Designing a nanobody against a DUF5655 domain-containing protein

The target is a DUF5655 domain-containing protein from Bacillota.

Target sequence: MTDVMSNKEVNSFFSGQPERLALFQKIERMIQSIGPAIITVGKTQISFRTKTQFAWIWMPLPASKKRPLHSLVLSFGCGRHIEDEQIVEAIEPYPGRWTHHVIIAEEADLTESVRDWLREAYQFSQNEGKR

Starting nanobody, numbered sequentially rather than by an antibody scheme: QVQLVESGGGLVQAGGSLRLSCAASGSTLSIYTRGWYRQAPGKQRELVAAIYYDGSTKYADSVKGRFTISRDNAKNTVYLQMNSLKPGDTAVYYCNLDPGGDEDAPQYWGQGTQVTVSS

Predicted complex (target, then binder):
Amino acid sequence: MTDVMSNKEVNSFFSGQPERLALFQKIERMIQSIGPAIITVGKTQISFRTKTQFAWIWMPLPASKKRPLHSLVLSFGCGRHIEDEQIVEAIEPYPGRWTHHVIIAEEADLTESVRDWLREAYQFSQNEGKR
Amino acid sequence: QVQLVESGGGLVQAGGSLRLSCAASGSTLSIYTRGWYRQAPGKQRELVAAIYYDGSTKYADSVKGRFTISRDNAKNTVYLQMNSLKPGDTAVYYCNLDPGGDEDAPQYWGQGTQVTVSS
């Protein structure tokens, strides 16, 4: 339901870039399989949120270049430093919170590891409910 | 934690050259956009140059052909080569690292380095 406005904005975000749009839609389906999330389309990224942002898609920067990139950066935040060949960079913006970046250039890059990491980020964003 | 440290500023005569450096601490940060901004007395901070993760660059019109941004990913460092300096280039120069859409990340700025161009 809330996705109707997001679909128009998503299509506009990827205008002229059908390969990236197709990759984004596969990422969106993977995230939807994890749980309900709010999608916010910004100028430079598309964010997935529960209480807070847990994943986001960015690149196509620079959008005006003559050498279009077909890949996307998939980023996610969780409570630990994950080391893996698919994670090209990771940073801890504040203690106990790690941002990770994965390059998605084709559908095969959406591995079960990526799904597991997105699930972990999803749970982290909901402020783990143990009491 | 990411810290940015500028160096290379100073006093130089018009027509001279300076090379600014901005070292970033922490892990390799090649995916982020890096930039140089400047702020002259009484003016707002303005973009001077940016370098994107794919190596493409952007420059303010006022410095095109005179300034060159570059980076060394192995050293986590970006540079600003400033040639043919003019008195109007006098400012505090700040390096910047764009957090790439991470709503939890702070903006990353260096402390600033003074560049003064005498006539």

All structures and binding effects described here are predicted by computer, not measured in a laboratory.

Design 1. What happens when the binder takes L29→F in CDR1, along with G101→I and D102→G in CDR3? Prediction: computed binding goes down sharply. In the starting sequence, L29 grazes target E89 and I91, and the backbone of G101 hydrogen-bonds to target Q53. Binder D102 rests on target W56, hydrogen-bonds to T99 and forms a salt bridge with R97. The variant has no reliable bound arrangement. Removing the aspartate's charge is a plausible cause, but the three swaps cannot be separated. The start remains the parent sequence.

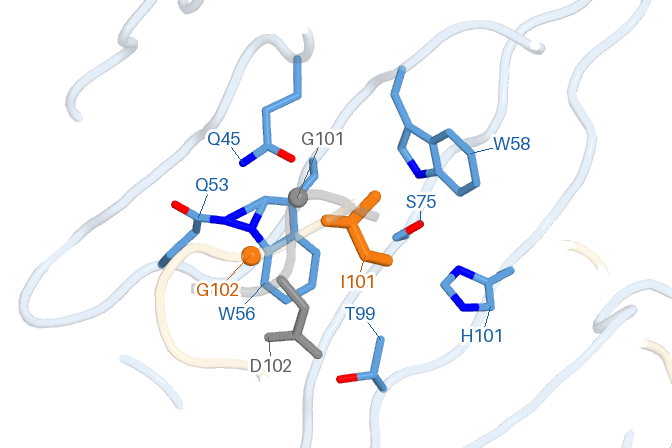
Binder swaps G101→I and D102→G near target Q53, W56 and T99, with old side chains in gray, new ones in orange and target residues in blue. Only one of the repeated predictions is pictured each time, with dashes for its possible hydrogen bonds; only those that persist from model to model count as bonds in the text.

Design 2. How does the binder fare with S30→R in CDR1, Y52→S in CDR2 and Y108→L in CDR3? Prediction: it comes out ahead. R30 keeps the backbone hydrogen bond to target E89 but loses the serine's other bond to it. S52 gives up the tyrosine's packing on target P62, and L108 only brushes target P93.

Elsewhere, binder Q1 and V2 gain backbone hydrogen bonds to target E92, and binder I31 reaches target L61. Three contacts fade: binder V2 with target I91, binder G100 with target W56, and the packing of binder D102 on target T99. The benefit may come from this resettling, though no single swap can be credited. All three enter the parent sequence.

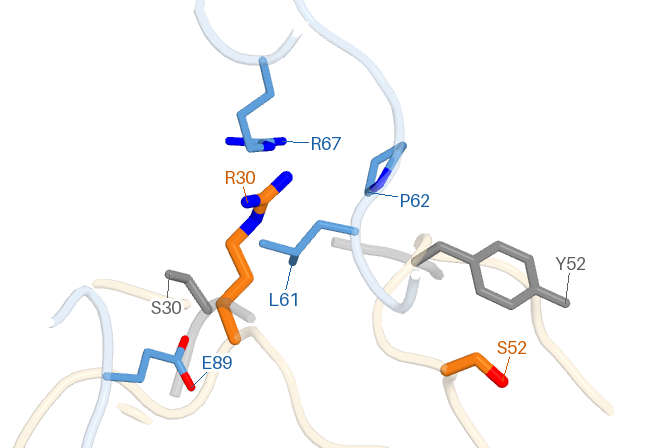
Binder swaps S30→R and Y52→S, with target L61, P62, R67 and E89.

Design 3. What is the effect of I31→V, which shortens a CDR1 side chain by one carbon? Prediction: the swap is harmful. The isoleucine lies against a largely hydrophobic patch of the target, made of W58, P60, L61, V73, E89 and H101. Valine keeps only E89 and H101, including the backbone hydrogen bond to E89. Binder Q1 also loses its bond to target E92, and new packing by binder V2 and T28 does not compensate. Valine is probably too short to fill the patch, and the parent sequence keeps I31.

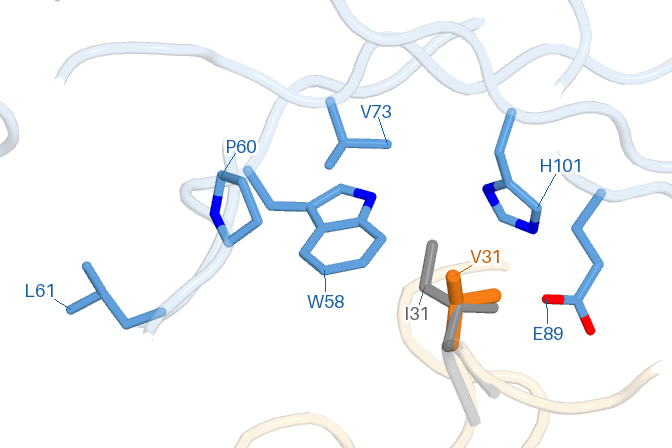
Binder swap I31→V, with target W58, P60, L61, V73, E89 and H101.

Design 4. And what of I31→L, which keeps the size but moves the branch point? Prediction: computed binding goes up. Leucine packs on target W58, E89 and H101 and preserves the backbone bond to E89, while dropping the isoleucine's contacts with P60, L61 and V73. The contacts alone do not explain the gain. Perhaps leucine reaches W58, as valine does not, while fitting more comfortably than isoleucine. L31 is carried forward in the parent sequence.

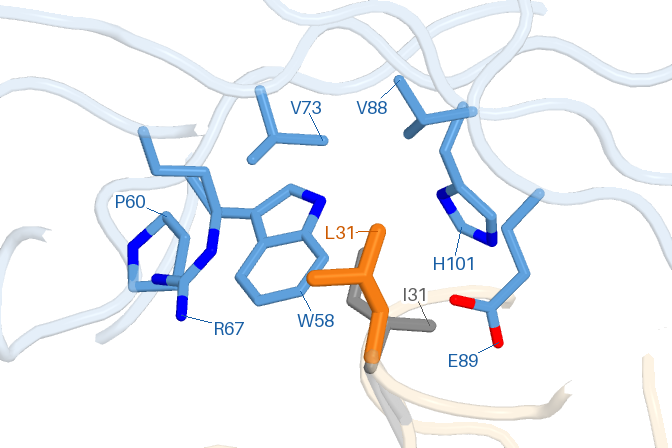
Binder swap I31→L, with target residues including W58, V73, E89 and H101.

Design 5. What does G101→L do in CDR3? Prediction: the design falls far behind. In the parent sequence, the glycine's backbone hydrogen-bonds to target Q45 and Q53. Leucine keeps the Q45 bond and adds packing on target P93 and T99, but the Q53 bond disappears, as does the contact of binder Q1 with target Y94. Glycine allows backbone shapes and close approaches that other residues do not, and this loop may depend on that freedom. The swap is dropped.

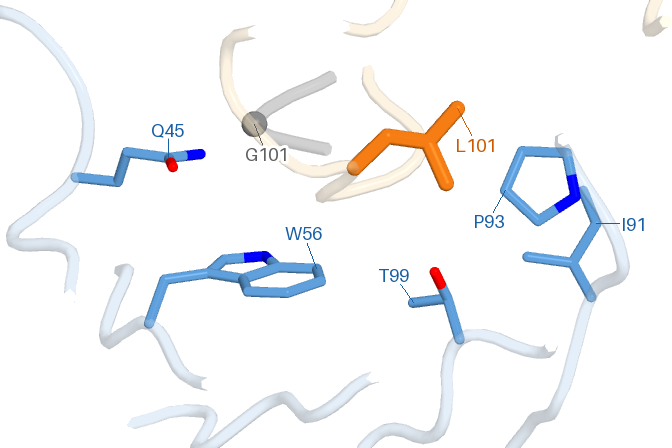
Binder swap G101→L, with target Q45, W56, I91, P93 and T99.

Design 6. Where do L29→V and Y32→V in CDR1, combined with D104→N in CDR3, leave the binder? Prediction: far behind the parent sequence. V29 still packs on target I91. N104 keeps the hydrogen bond to the backbone of target Q53 and adds contacts with Y94 and R97, although binder E103 loses its bond to target S47.

The clearest loss is at binder position 32. Tyrosine packs on target E89, I91 and H101 and hydrogen-bonds to H101, whereas valine makes no lasting contact. That is a likely contributor, but it is not tested alone here. None of the swaps is kept.

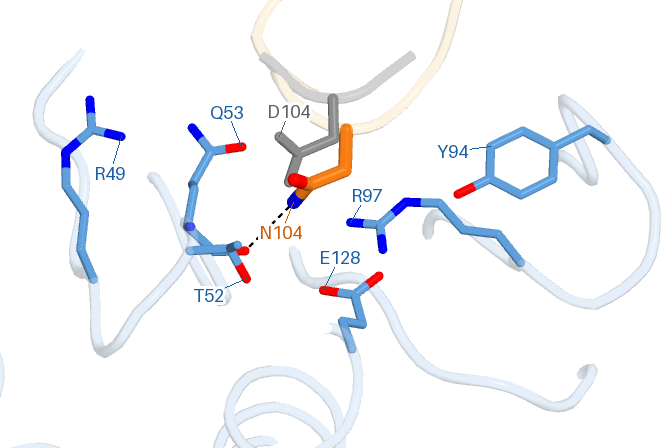
Binder swap D104→N, with target residues including R49, Q53, Y94 and R97.

Design 7. What follows from L29→Y and L31→N in CDR1, plus A105→K in CDR3? Prediction: the combination is very harmful. No dependable pose emerges, so only the old contacts can guide us: binder L29 on target I91, binder L31 on target W58, E89 and H101, and binder A105 on target P93. Each swap puts a polar or charged group where a nonpolar side chain was packing. Any of them could be responsible, and the parent sequence stands.

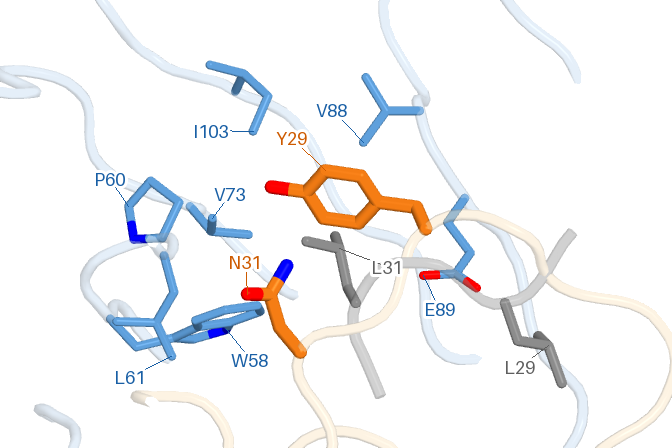
Binder swaps L31→N and L29→Y, with target residues including W58, L61, V73 and E89.

Design 8. How does G101→I behave on its own in CDR3? Prediction: computed binding drops steeply. Isoleucine packs on target Q45, W56 and W58 and keeps the backbone bond to Q53, but loses the one to Q45. Binder L29 gains a backbone bond to target E89, while binder Q1 lets go of target Y94 and binder V2 of target E92. As with leucine, added packing comes at the price of one of glycine's two hydrogen bonds, suggesting that a bulky side chain displaces the loop. G101 stays.

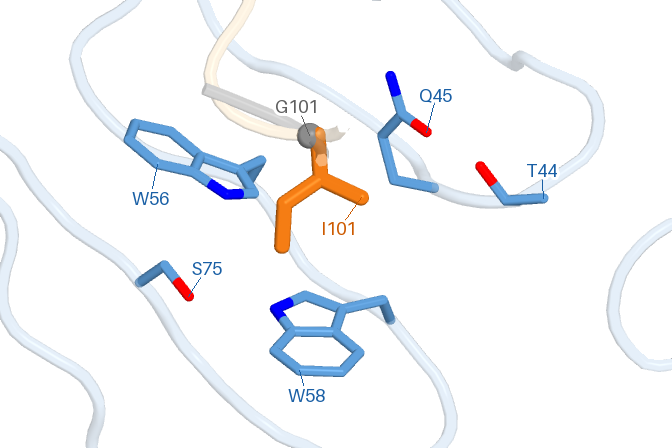
Binder swap G101→I, with target T44, Q45, W56, W58 and S75.

Design 9. What if CDR1 receives a small polar residue through L29→S? Prediction: the design trails by a wide margin. Serine still touches target I91, as leucine does, and adds packing and a hydrogen bond to E89, but the whole pose shifts. Binder R30 gains a salt bridge with target E89, binder S52 meets target L61, and binder G100 bonds to target W56. Meanwhile, binder Q1 and V2 lose their hold on target E92 and Y94. The leucine may help set the position of CDR1, a role these new contacts apparently cannot replace. It is retained.

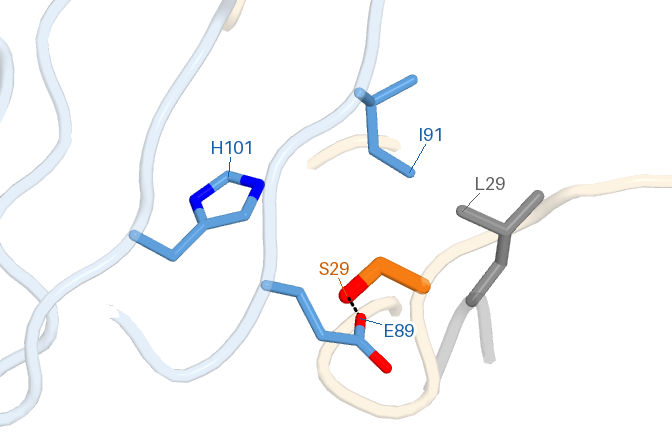
Binder swap L29→S, with target E89, I91 and H101.

Design 10. What comes of S27→I, near the beginning of CDR1? Prediction: the swap is strongly harmful. The serine only skims target A90. Isoleucine packs on target I91, and binder T28 gains a hydrogen bond to target E89. However, binder L29 loses its own contact with I91, and the contacts of binder Q1 with target Y94 and binder V2 with target E92 go too. The new side chain seems to compete for a surface that is already occupied, so its packing is no net gain. The parent sequence keeps S27.

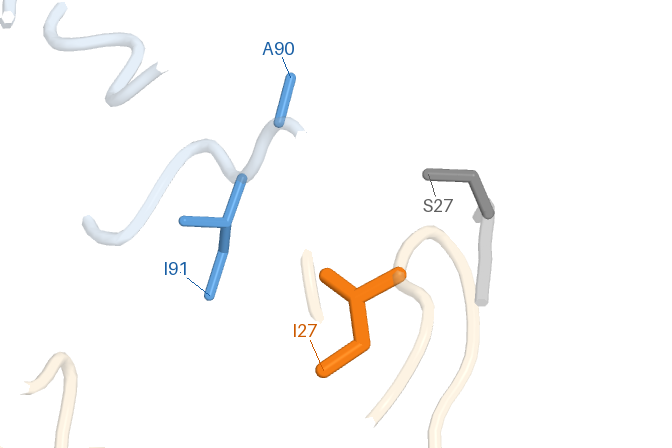
Binder swap S27→I, with target A90 and I91.

Design 11. What does a larger aromatic ring do in CDR1, with Y32→W? Prediction: computed binding goes down a long way. Tryptophan still packs on target I91 and H101 and now reaches T99, but it loses the tyrosine's packing on E89 and hydrogen bond to H101. Binder D102 adds packing on target R97, while binder V2 loses its backbone bond to target E92. The site appears to favor tyrosine's particular pairing of a ring with a hydroxyl, which neither valine nor tryptophan offers. Y32 remains.

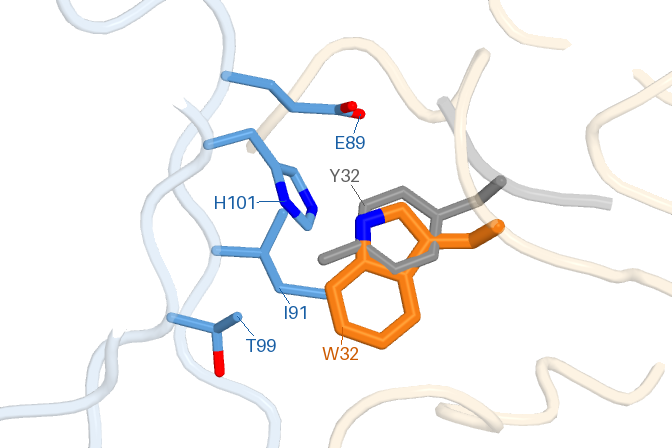
Binder swap Y32→W, with target E89, I91, T99 and H101.

Design 12. How is an aromatic residue received in CDR3, with G101→Y? Prediction: the design comes out well behind. Tyrosine packs on target T44, Q45 and W58 and holds the backbone bond to Q53, but the bond to Q45 is lost. Leucine, isoleucine and tyrosine each find new packing, and each sacrifices a backbone hydrogen bond. The position probably matters more for its backbone than for anything a large side chain could add, and the glycine is kept.

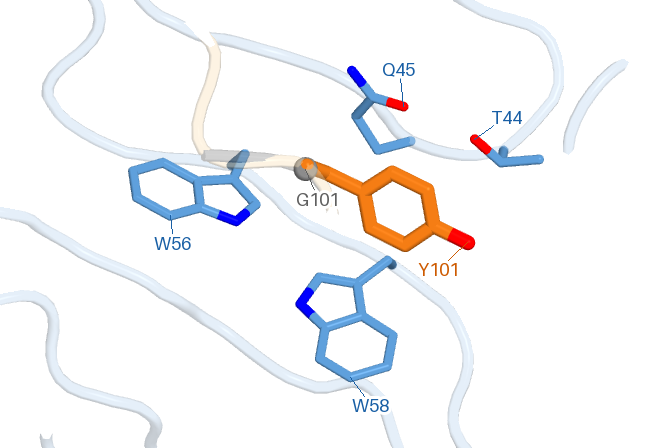
Binder swap G101→Y, with target T44, Q45, W56 and W58.

Design 13. What is the result of Y53→F in CDR2, together with G101→K and D102→Q in CDR3? Prediction: computed binding falls heavily, and no trustworthy pose is found. In the parent sequence, binder Y53 packs on target P60, L61 and R67 and hydrogen-bonds to the L61 backbone. Phenylalanine has no hydroxyl to offer there. Glutamine lacks the charge that binder D102 uses to pair with target R97, and lysine replaces a glycine that has already proved sensitive. The blame cannot be divided, and all three swaps are discarded.

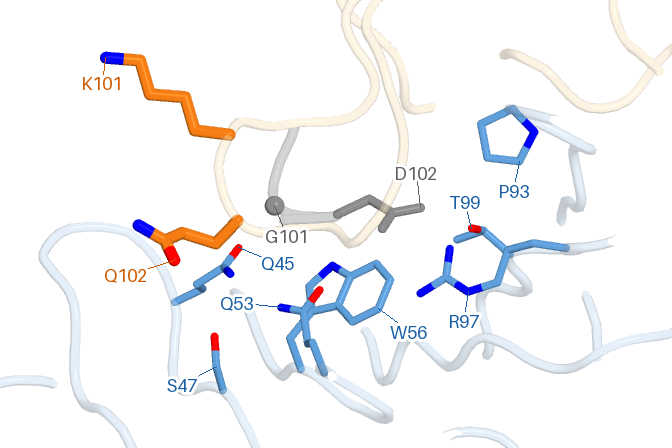
Binder swaps D102→Q and G101→K, overlaid on the parent sequence's pose, with target residues including Q45, Q53, W56, R97 and T99.

Design 14. What about P106→L, further along CDR3? Prediction: this design lands far behind. Proline makes only glancing contact with target P93 and Y94, and leucine makes no steady contact at all. So small a change at the interface does not account for the outcome. Proline restricts the backbone, and it may hold CDR3 in a shape that presents the preceding residues to the target. The parent sequence is unchanged.

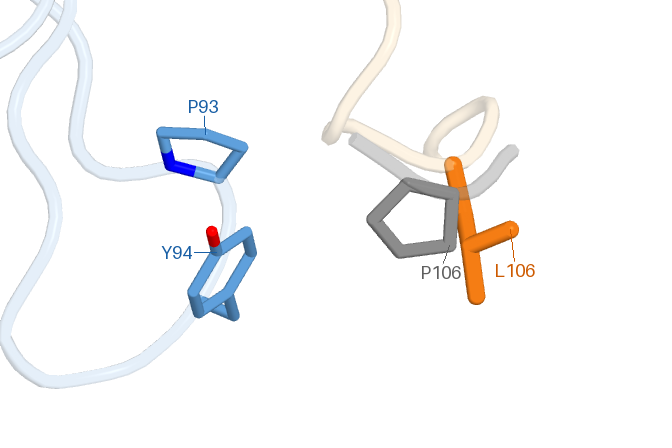
Binder swap P106→L, with target P93 and Y94.

Design 15. How do Y32→Q in CDR1, D54→V in CDR2 and L108→N in CDR3 work out together? Prediction: they are very harmful, leaving no credible bound arrangement. In the parent sequence, binder D54 rests on target L61 and binder L108 on target P93, while binder Y32 spans target E89, I91 and H101. Glutamine can form hydrogen bonds but has no ring to cover that surface. This fits the other results at position 32, although the accompanying swaps may also matter. None is adopted.

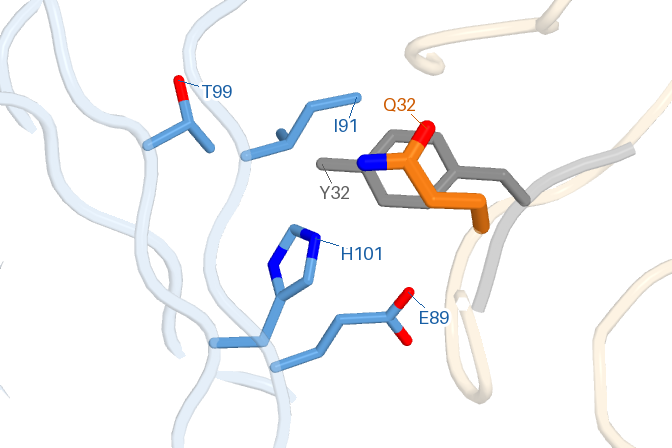
Binder swap Y32→Q, with target E89, I91, T99 and H101.

Design 16. What does an amide side chain do in CDR1, with L29→N? Prediction: computed binding goes down substantially. Asparagine gains a backbone hydrogen bond to target E89 but loses the leucine's packing on target I91. With serine also faring poorly, the position seems to favor a nonpolar side chain. Valine, phenylalanine and tyrosine appear here only alongside other swaps, so the limits on size are less certain. L29 stays.

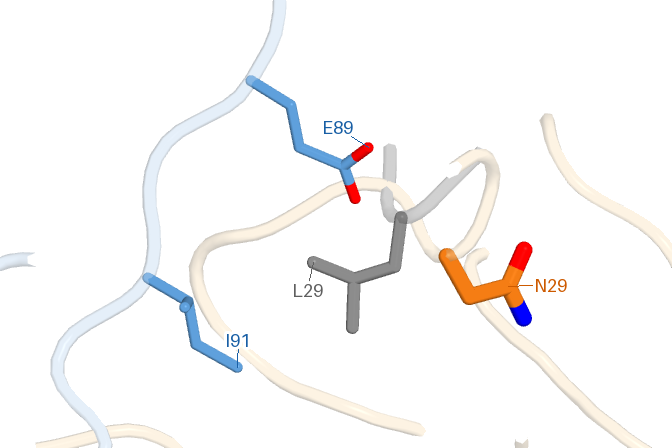
Binder swap L29→N, with target E89 and I91.

The best sequence overall is design 4, which carries S30→R, I31→L, Y52→S and Y108→L. It comes out far ahead of the start in the prediction, and its interface is modelled with confidence.

Final nanobody: QVQLVESGGGLVQAGGSLRLSCAASGSTLRLYTRGWYRQAPGKQRELVAAISYDGSTKYADSVKGRFTISRDNAKNTVYLQMNSLKPGDTAVYYCNLDPGGDEDAPQLWGQGTQVTVSS

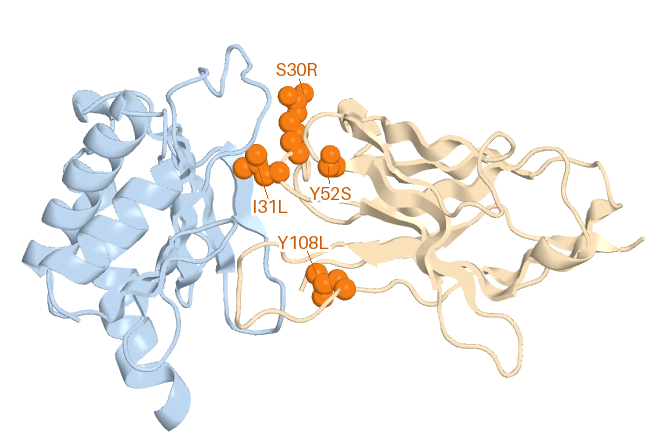
The whole final complex, with the target in pale blue, the binder in pale orange and the side chains that differ from the start as orange spheres.

What does this target want from a binder? In CDR1, the predictions favor leucine at position 29 against target I91, leucine at 31 against target W58, E89 and H101, and tyrosine at 32 to pack on and hydrogen-bond to target H101. In CDR3, they favor glycine at 101, with its backbone bonded to target Q45 and Q53, and proline at 106, probably for loop shape.

Other features of the best model are not tested singly. Acidic binder residues meet the target's arginines, D102 with R97 and E103 with R49, and binder Y53 covers target P60, L61 and R67. Binder Q1 and V2 make backbone bonds to target E92. Binder R30 arrives as part of a group and lies near the like charge of target K66, so its own value is uncertain.

The predictions argue against bulk at binder positions 27 and 101, small polar residues at 29, shortening 31 to valine, tryptophan at 32 and leucine at 106. Above all, they disfavor adding contacts at the expense of the backbone hydrogen bonds and packing already in place.